The target is a gliding motility-associated C-terminal domain-containing protein from Bacteroidota, possibly just one domain of it. Its binding site spans strands and loops, mixing exposed glutamates with greasy patches. The binder is an antibody Fv, numbered sequentially along each chain.

Target: MIQNETEETEIRQPTFSIPNIFTPNGDNINDFFVIEQIPDIESSHLYIYNLSGRVLYEKMNYKNDWNGNHLPDGVYLYIYKFIYKGNEFIRKGTLTIKRR

Starting design: VH: QVQLTESGPGLVAPSQSLSITCTVSGFSLTSADVHWVRQPPGKGLEWLVVIEPDGSTAYNSALKSRLSISKDNSKSQVFLKMNSLQTDDTAMYYCARLFNRYYWGQGTTLTVSS VL: DIELTQSPATLSVTPGDSVSLSCRASQSIGAYLHWYQQKSHESPRLLIKYAKYLQSGIPSRFSGSGSGTDFTLSINSVETEDFGMYFCQQSRLNPWTFGGGTKLEIK

A model of the two together, with the target as the first chain:
Amino acid sequence: MIQNETEETEIRQPTFSIPNIFTPNGDNINDFFVIEQIPDIESSHLYIYNLSGRVLYEKMNYKNDWNGNHLPDGVYLYIYKFIYKGNEFIRKGTLTIKRR
Amino acid sequence: QVQLTESGPGLVAPSQSLSITCTVSGFSLTSADVHWVRQPPGKGLEWLVVIEPDGSTAYNSALKSRLSISKDNSKSQVFLKMNSLQTDDTAMYYCARLFNRYYWGQGTTLTVSS
Amino acid sequence: DIELTQSPATLSVTPGDSVSLSCRASQSIGAYLHWYQQKSHESPRLLIKYAKYLQSGIPSRFSGSGSGTDFTLSINSVETEDFGMYFCQQSRLNPWTFGGGTKLEIK
């Protein structure tokens, strides 16, 4: 008798916050691009692009320590790839750097 | 039940072109990518190309000038074309889904010989 | 391209031995490393995805470890059904690449 295959429970994308703005002006308030840390992320890769698609920052296993460096105020794109419980997920969005 | 099945010509003369079809069942081509991978007799595996749900493609750079991939979502078919075949293109050709749950076809043998 | 170097090329063991197979990447691939078994005349069979996640239906004597550039597949107490070829594969960067393989054979 051939039994139906039983799949393991499907792993769904975890819920967590990635901001769309930070203010790296040195006042110790929102000076870094901070992605909410959650358990069970095995590996991550953060990319920051300008609007023309050029990679401006890339970091494997991002540590919430990027202050935008020399980049002008403006709108950028991010891609955040990560492995969670044996599956790869991708988050994409816009990111505004605003120092004032 | 997920299944991928390759269908190809078997024997082709040098300088000719290859066309191989992968027919999938048990999932939609709009929800998962499909890869082509080859294995020469007695040797290792070589990744060739992927087509993604949205139709985007990426190619092995060493073979890009000779490869093309396309699909027909409604027929659940993925098509691989390779031009300018030489004897060292002789291999088992697999189509596979290589994301989250991994499925391989049985493979189809291509022999390039005059 | 990311080169994956597997060692040893051949590993001769007696059933019951415990073994480790190495895969080294030419640059960091994080956890984007997968292990396959391939027996003669068969399609590859996924054992472990993302360095350490054992696939359903694969015996628990198989395990994976590593991150970055150095990865290990371990088989605790090899059984006769485990003999065959083992490949690693990276999915970090295009083109995806496979290692040259390790042959596990009976001593």

Every structure and effect on binding here is computed, with nothing measured. Each candidate alters the working design, the best so far, and is compared with it.

## Candidate 1: four scattered positions

Heavy-chain Arg101 in CDR-H3 forms a salt bridge with target Glu7. Light-chain Ser28 and Gly30 graze the target, while Ser56 has no steady contact. Do heavy-chain Arg101→Lys and light-chain Ser28→Arg, Gly30→Ala and Ser56→Pro help or hurt binding?

Prediction: they hurt. The candidate has no reliable docked position, so contacts cannot explain the loss. The starting design stays.

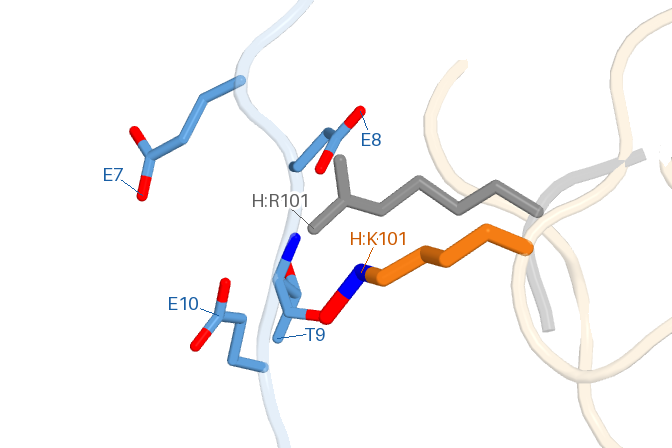
Heavy-chain Arg101→Lys near target Glu7, Glu8, Thr9 and Glu10, with the old side chain gray, the new one orange and target residues blue. Dashes in these pictures mark polar contacts in a single prediction; some don't hold up in repeat predictions, and the text doesn't count them.

## Candidate 2: CDR-H3 and CDR-L2

Heavy-chain Phe99 rests against target Glu88. Light-chain Tyr53 hydrogen-bonds to target Glu42 and touches Lys85 and Gly86. Do Phe99→Arg and Tyr53→His make a better or a worse binder?

Prediction: a much better one, and both changes enter the working design. Arg99 forms a salt bridge with Glu88 and hydrogen-bonds to its backbone, while His53 keeps the bond to Glu42. Pairing opposite charges plausibly helps, though neither change is tested alone.

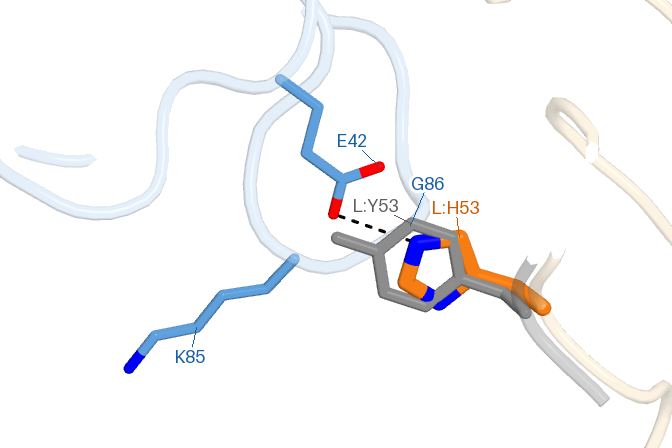
Light-chain Tyr53→His with target Glu42, Lys85 and Gly86.

## Candidate 3: light-chain 53 and 92

Light-chain His53 bonds to target Glu42. In CDR-L3, Arg92 lies against target His45 and Met60 and pairs with Glu58. Do His53→Phe and Arg92→Trp sacrifice binding strength?

Prediction: yes, strength drops. Both new rings touch the target, but the hydrogen bond and salt bridge disappear. Light-chain Lys52 picks up a salt bridge to Glu42, apparently too little compensation. Either change could be responsible.

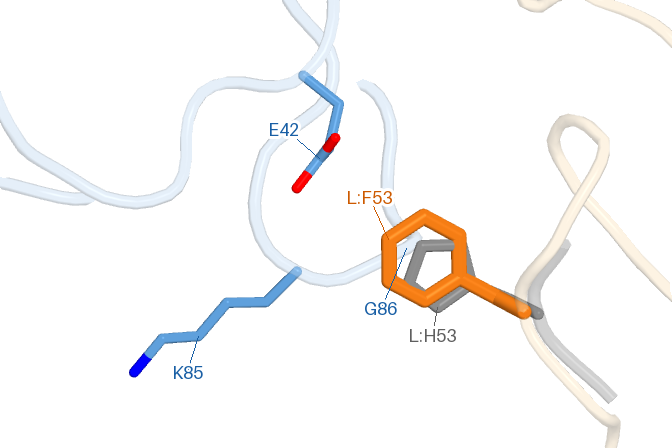
Light-chain His53→Phe with target Glu42, Lys85 and Gly86.

## Candidate 4: a CDR-L1 hydroxyl

Light-chain Tyr32 sits against target Ile83 and Glu88, hydrogen-bonding to the latter. Is binding preserved with Tyr32→Phe?

Prediction: preserved and improved, so Phe32 joins the working design. The ring keeps both neighbors and adds target Met60, while light-chain Tyr50 takes over bonding to Glu88. A purely nonpolar ring probably suits this greasy patch, especially when another residue can satisfy the glutamate.

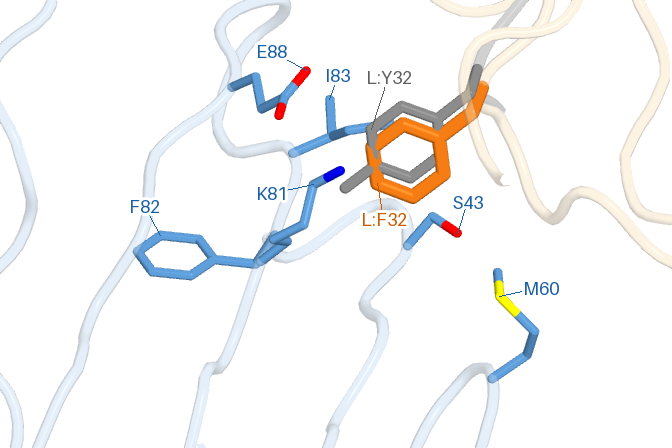
Light-chain Tyr32→Phe amid target Met60, Ile83 and Glu88.

## Candidate 5: across CDR-L1 and CDR-L2

Light-chain Phe32 contacts target Met60, Ile83 and Glu88. Gly30 and Lys52 only brush the target, and Ser56 makes no lasting contact. Do light-chain Gly30→Ala, Phe32→Leu, Lys52→Ser and Ser56→Ala weaken binding?

Prediction: yes, greatly. The binder shifts, Leu32 retains only Ile83, and light-chain Ala31 loses its backbone hydrogen bond to target Ser43. Ala56 reaches target Glu8. Removing the ring is a plausible cause, though the other changes may contribute.

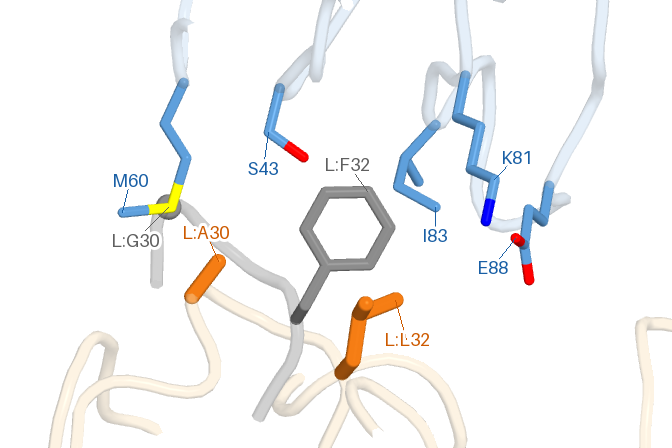
Light-chain Phe32→Leu and Gly30→Ala near target Ser43, Met60 and Ile83.

## Candidate 6: two aliphatic side chains

Heavy-chain Arg101 now just skims target Glu5, Thr6 and Glu8, while light-chain Phe32 covers the Met60 and Ile83 patch. Are Arg101→Leu and Phe32→Val positive, negative or null for affinity?

Prediction: strongly negative, most likely. No dependable binding arrangement emerges. Valine may be too short to replace the ring, but its effect cannot be separated from the leucine's.

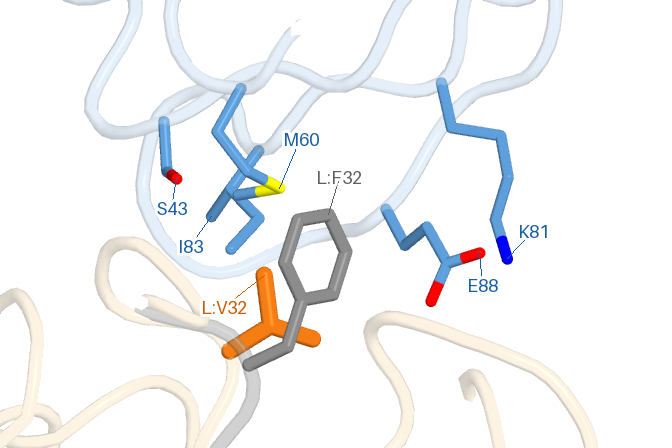
Light-chain Phe32→Val, laid onto the earlier design's pose, near target Met60, Ile83 and Glu88.

## Candidate 7: the third loops

Heavy-chain Arg101 skirts the target's acidic N-terminal stretch, and light-chain Leu93 has no stable partner. Do Arg101→Tyr and Leu93→Thr help or hurt binding?

Prediction: neither, and the working design stays. Tyr101 grazes target Glu5 and Glu10, and Thr93 grazes Tyr47. Despite new hydrogen bonds elsewhere, the changed side chains remain marginal contacts. Position 101 apparently need not be positively charged.

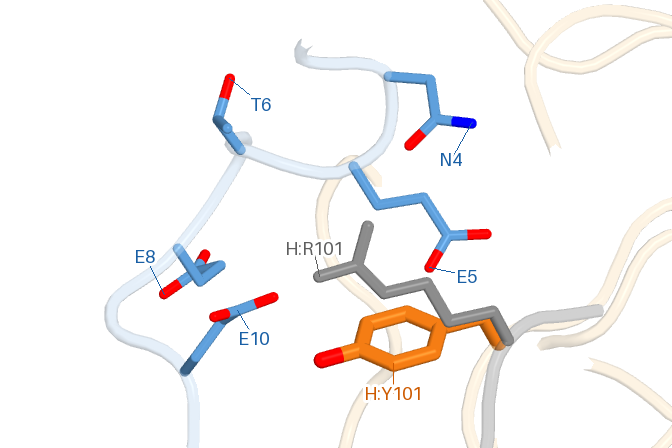
Heavy-chain Arg101→Tyr near target Glu5, Glu8 and Glu10.

## Candidate 8: around two glutamates

Heavy-chain Arg99 pairs with target Glu88. Light-chain Tyr50 also bonds to Glu88, His53 bonds to Glu42, and Ser56 is unengaged. Do heavy-chain Arg99→Tyr and light-chain Tyr50→Asn, His53→Leu and Ser56→Ile make a better or a worse binder?

Prediction: a much worse one. The binder finds no convincing placement. Replacing several glutamate partners at once may remove too much of its grip.

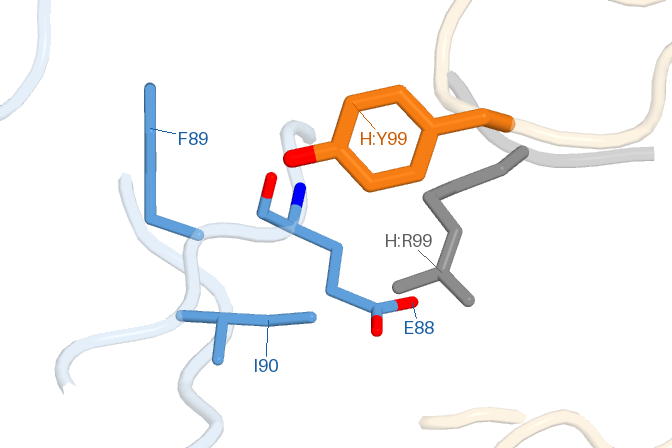
Heavy-chain Arg99→Tyr, laid onto the earlier design's pose, beside target Glu88, Phe89 and Ile90.

## Candidate 9: a CDR-L2 pair

Light-chain Tyr50 lies on target Ile83 and Gly86 and hydrogen-bonds to Glu88. Gln55 brushes target Glu8. Do light-chain Tyr50→Phe and Gln55→Tyr sacrifice binding strength?

Prediction: yes, they do. Phe50 keeps the packing but cannot make the hydrogen bond, and Tyr55 finds no steady partner. Light-chain Phe32 also loses touch with Glu88, and Ala31 loses its bond to target Ser43. With position 32 already lacking a hydroxyl, this one may matter, although it is not isolated.

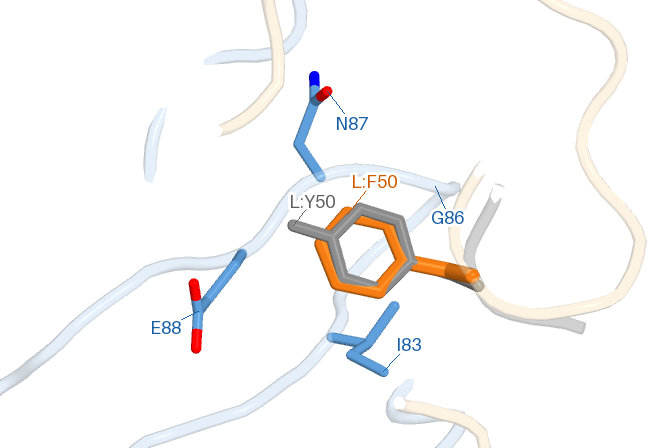
Light-chain Tyr50→Phe with target Ile83, Gly86, Asn87 and Glu88.

## Candidate 10: a charge in CDR-L3

Light-chain Ser91 makes only glancing contact with target Lys81. Is binding preserved with Ser91→Lys?

Prediction: no, it is sharply reduced. Lys91 bonds to Lys81 through its backbone but gains no salt bridge, and heavy-chain Asn100 loses contact with target Asn87 and Glu88. A long, positive side chain beside another lysine may bring crowding or repulsion.

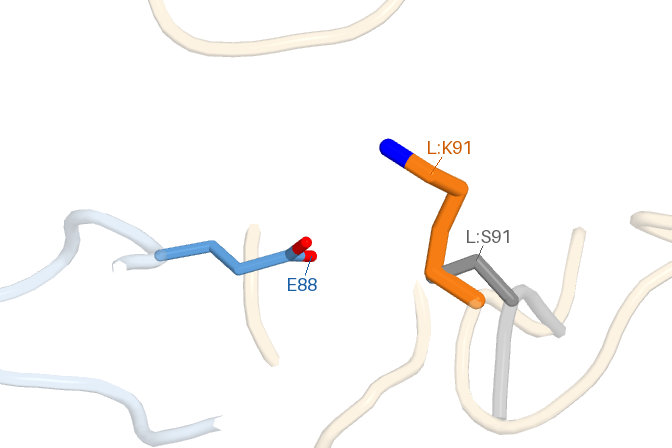
Light-chain Ser91→Lys with target Glu88.

## Candidate 11: glycine in CDR-H3

Heavy-chain Arg101 has only light contact with target Glu5, Thr6 and Glu8. Does Arg101→Gly weaken binding?

Prediction: yes, severely. Gly101 holds no steady contact, while other residues gain some, so the contacts do not explain a loss this large. Glycine may loosen the loop, a reminder that a lightly engaged residue can still matter.

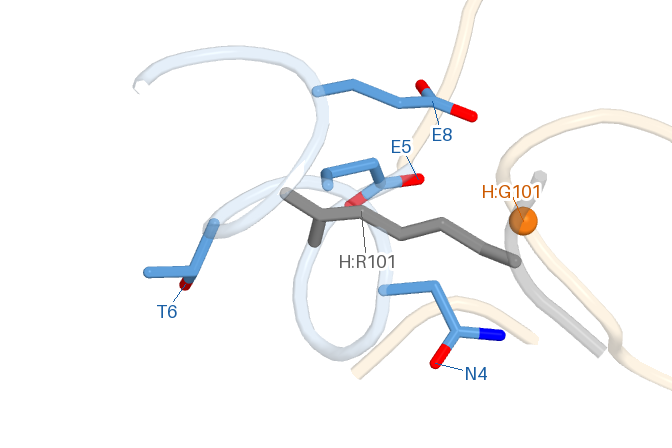
Heavy-chain Arg101→Gly near target Asn4, Glu5, Thr6 and Glu8.

## Candidate 12: an amide in CDR-L1

Light-chain Phe32 nestles against target Met60, Ile83 and Glu88. Is Phe32→Asn positive, negative or null for affinity?

Prediction: negative, most likely. Asn32 only grazes Ile83 and Glu88 and misses Met60. A small polar group probably covers this surface poorly. Alongside the leucine and valine candidates, this suggests a preference for an aromatic ring.

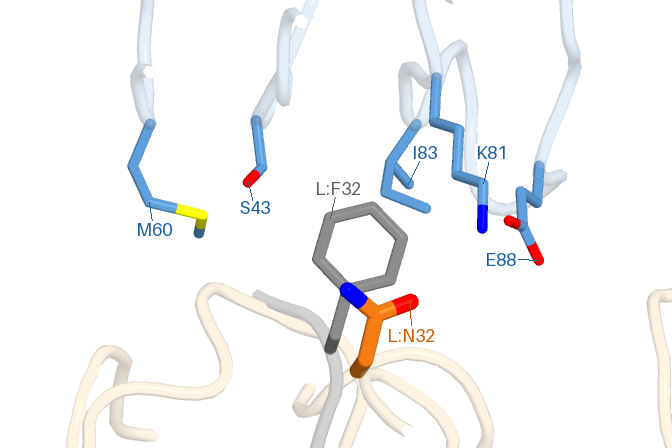
Light-chain Phe32→Asn amid target Met60, Ile83 and Glu88.

## Candidate 13: both ends of CDR-L2

Light-chain Tyr50 contacts target Ile83, Gly86 and Glu88, whereas Ser56 has no regular partner. Do Tyr50→Lys and Ser56→Trp help or hurt binding?

Prediction: they hurt badly, leaving no trustworthy docked position. Lysine could in principle pair with Glu88, but lacks tyrosine's flat packing surface. Trp56 may share the blame.

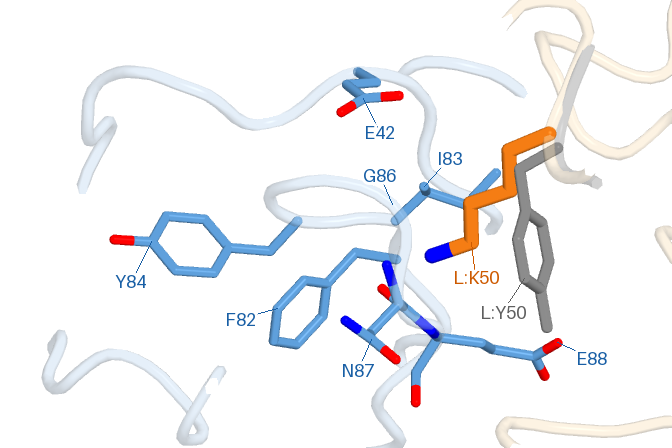
Light-chain Tyr50→Lys, laid onto the earlier design's pose, near target Ile83, Gly86 and Glu88.

## Candidate 14: resizing within CDR-L1

Light-chain Ile29 brushes target Met60, and Ala31 hydrogen-bonds to target Ser43 through its backbone. Do Ile29→Val and Ala31→Leu make a better or a worse binder?

Prediction: a worse one. Leu31 presses against target Glu42, Ser43 and Ile83, but the backbone bond is gone. Val29 and neighboring Phe32 both lose Met60. The extra bulk may nudge the loop out of place, though the valine could contribute too.

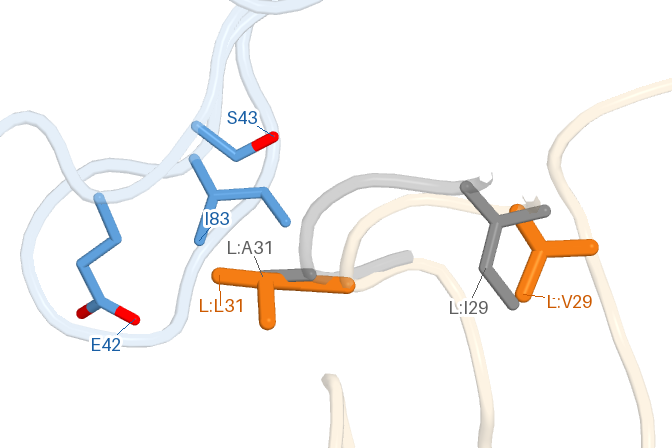
Light-chain Ala31→Leu and Ile29→Val near target Glu42, Ser43 and Ile83.

## Candidate 15: CDR-H3 and CDR-L3

Heavy-chain Arg99 pairs with target Glu88 but lies near the like-charged Lys81, and Arg101 skims the N-terminal stretch. Light-chain Arg92 engages target His45, Glu58 and Met60, while Trp96 has no steady contact. Do heavy-chain Arg99→Lys and Arg101→Tyr, with light-chain Arg92→Leu and Trp96→Tyr, sacrifice binding strength?

Prediction: no, strength improves, and all four are kept. Tyr101 settles against target Glu8 and Ile11 and hydrogen-bonds to the Thr9 backbone. Leu92 still touches His45 and Met60, and its backbone bonds to Lys81. Lys99 rests on Glu88, and Tyr96 remains unengaged.

Better packing and less repulsion may outweigh the lost salt bridges. Tyr101 brought no gain in candidate 7, so the credit goes to the combination.

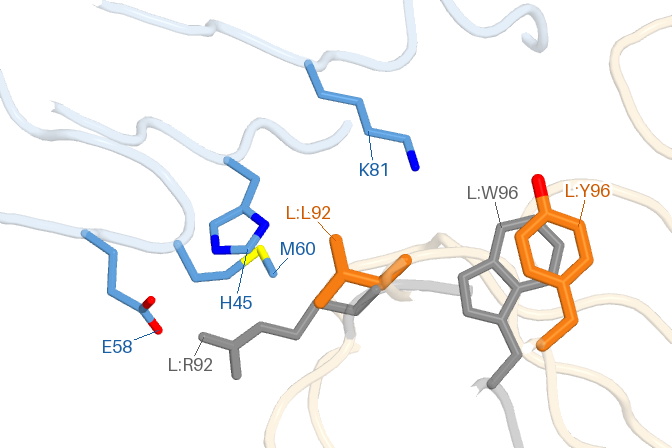
Light-chain Arg92→Leu and Trp96→Tyr with target His45, Glu58, Met60 and Lys81.

## What the target wants

Candidate 15 is the best design overall, with a confidently modelled interface and far better predicted binding than the start.

Final design: VH: QVQLTESGPGLVAPSQSLSITCTVSGFSLTSADVHWVRQPPGKGLEWLVVIEPDGSTAYNSALKSRLSISKDNSKSQVFLKMNSLQTDDTAMYYCARLKNYYYWGQGTTLTVSS VL: DIELTQSPATLSVTPGDSVSLSCRASQSIGAFLHWYQQKSHESPRLLIKYAKHLQSGIPSRFSGSGSGTDFTLSINSVETEDFGMYFCQQSLLNPYTFGGGTKLEIK

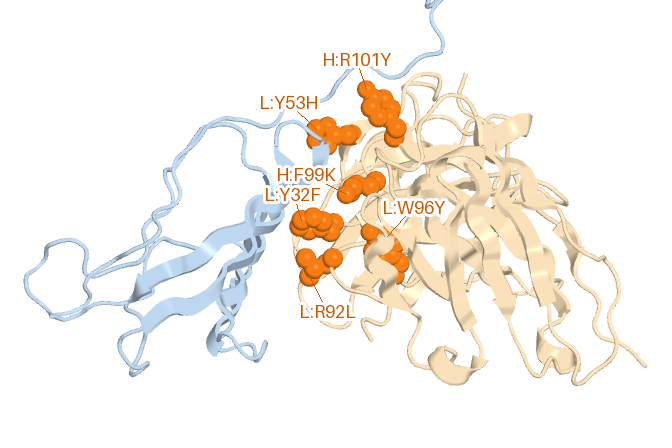
The final complex, with the target pale blue, the binder pale orange and side chains that differ from the start as orange spheres.

The predictions favor an aromatic core around target Ile83 and Glu88. Light-chain 32 does best as phenylalanine, the one gain traced to a single change. Beside it, Tyr50 offers both a ring and a hydrogen bond to Glu88. Light-chain 53 appears to need a hydrogen-bonding partner for target Glu42, and Leu92 covers target His45 and Met60 without a charge. Small residues at light-chain 31 and 91 seem to leave room for backbone bonds to target Ser43 and Lys81.

On the heavy chain, the favored designs put arginine or lysine at 99 and keep Asn100 beside target Glu88. Position 101 seems to need a large side chain, with tyrosine reaching target Glu8 and Ile11 in the best design.

The predictions argue against glycine at heavy-chain 101, lysine at light-chain 91 and smaller residues at light-chain 32. More tentatively, since these changes came in groups, they discourage replacing light-chain Tyr50, enlarging Ala31 or making position 53 nonpolar.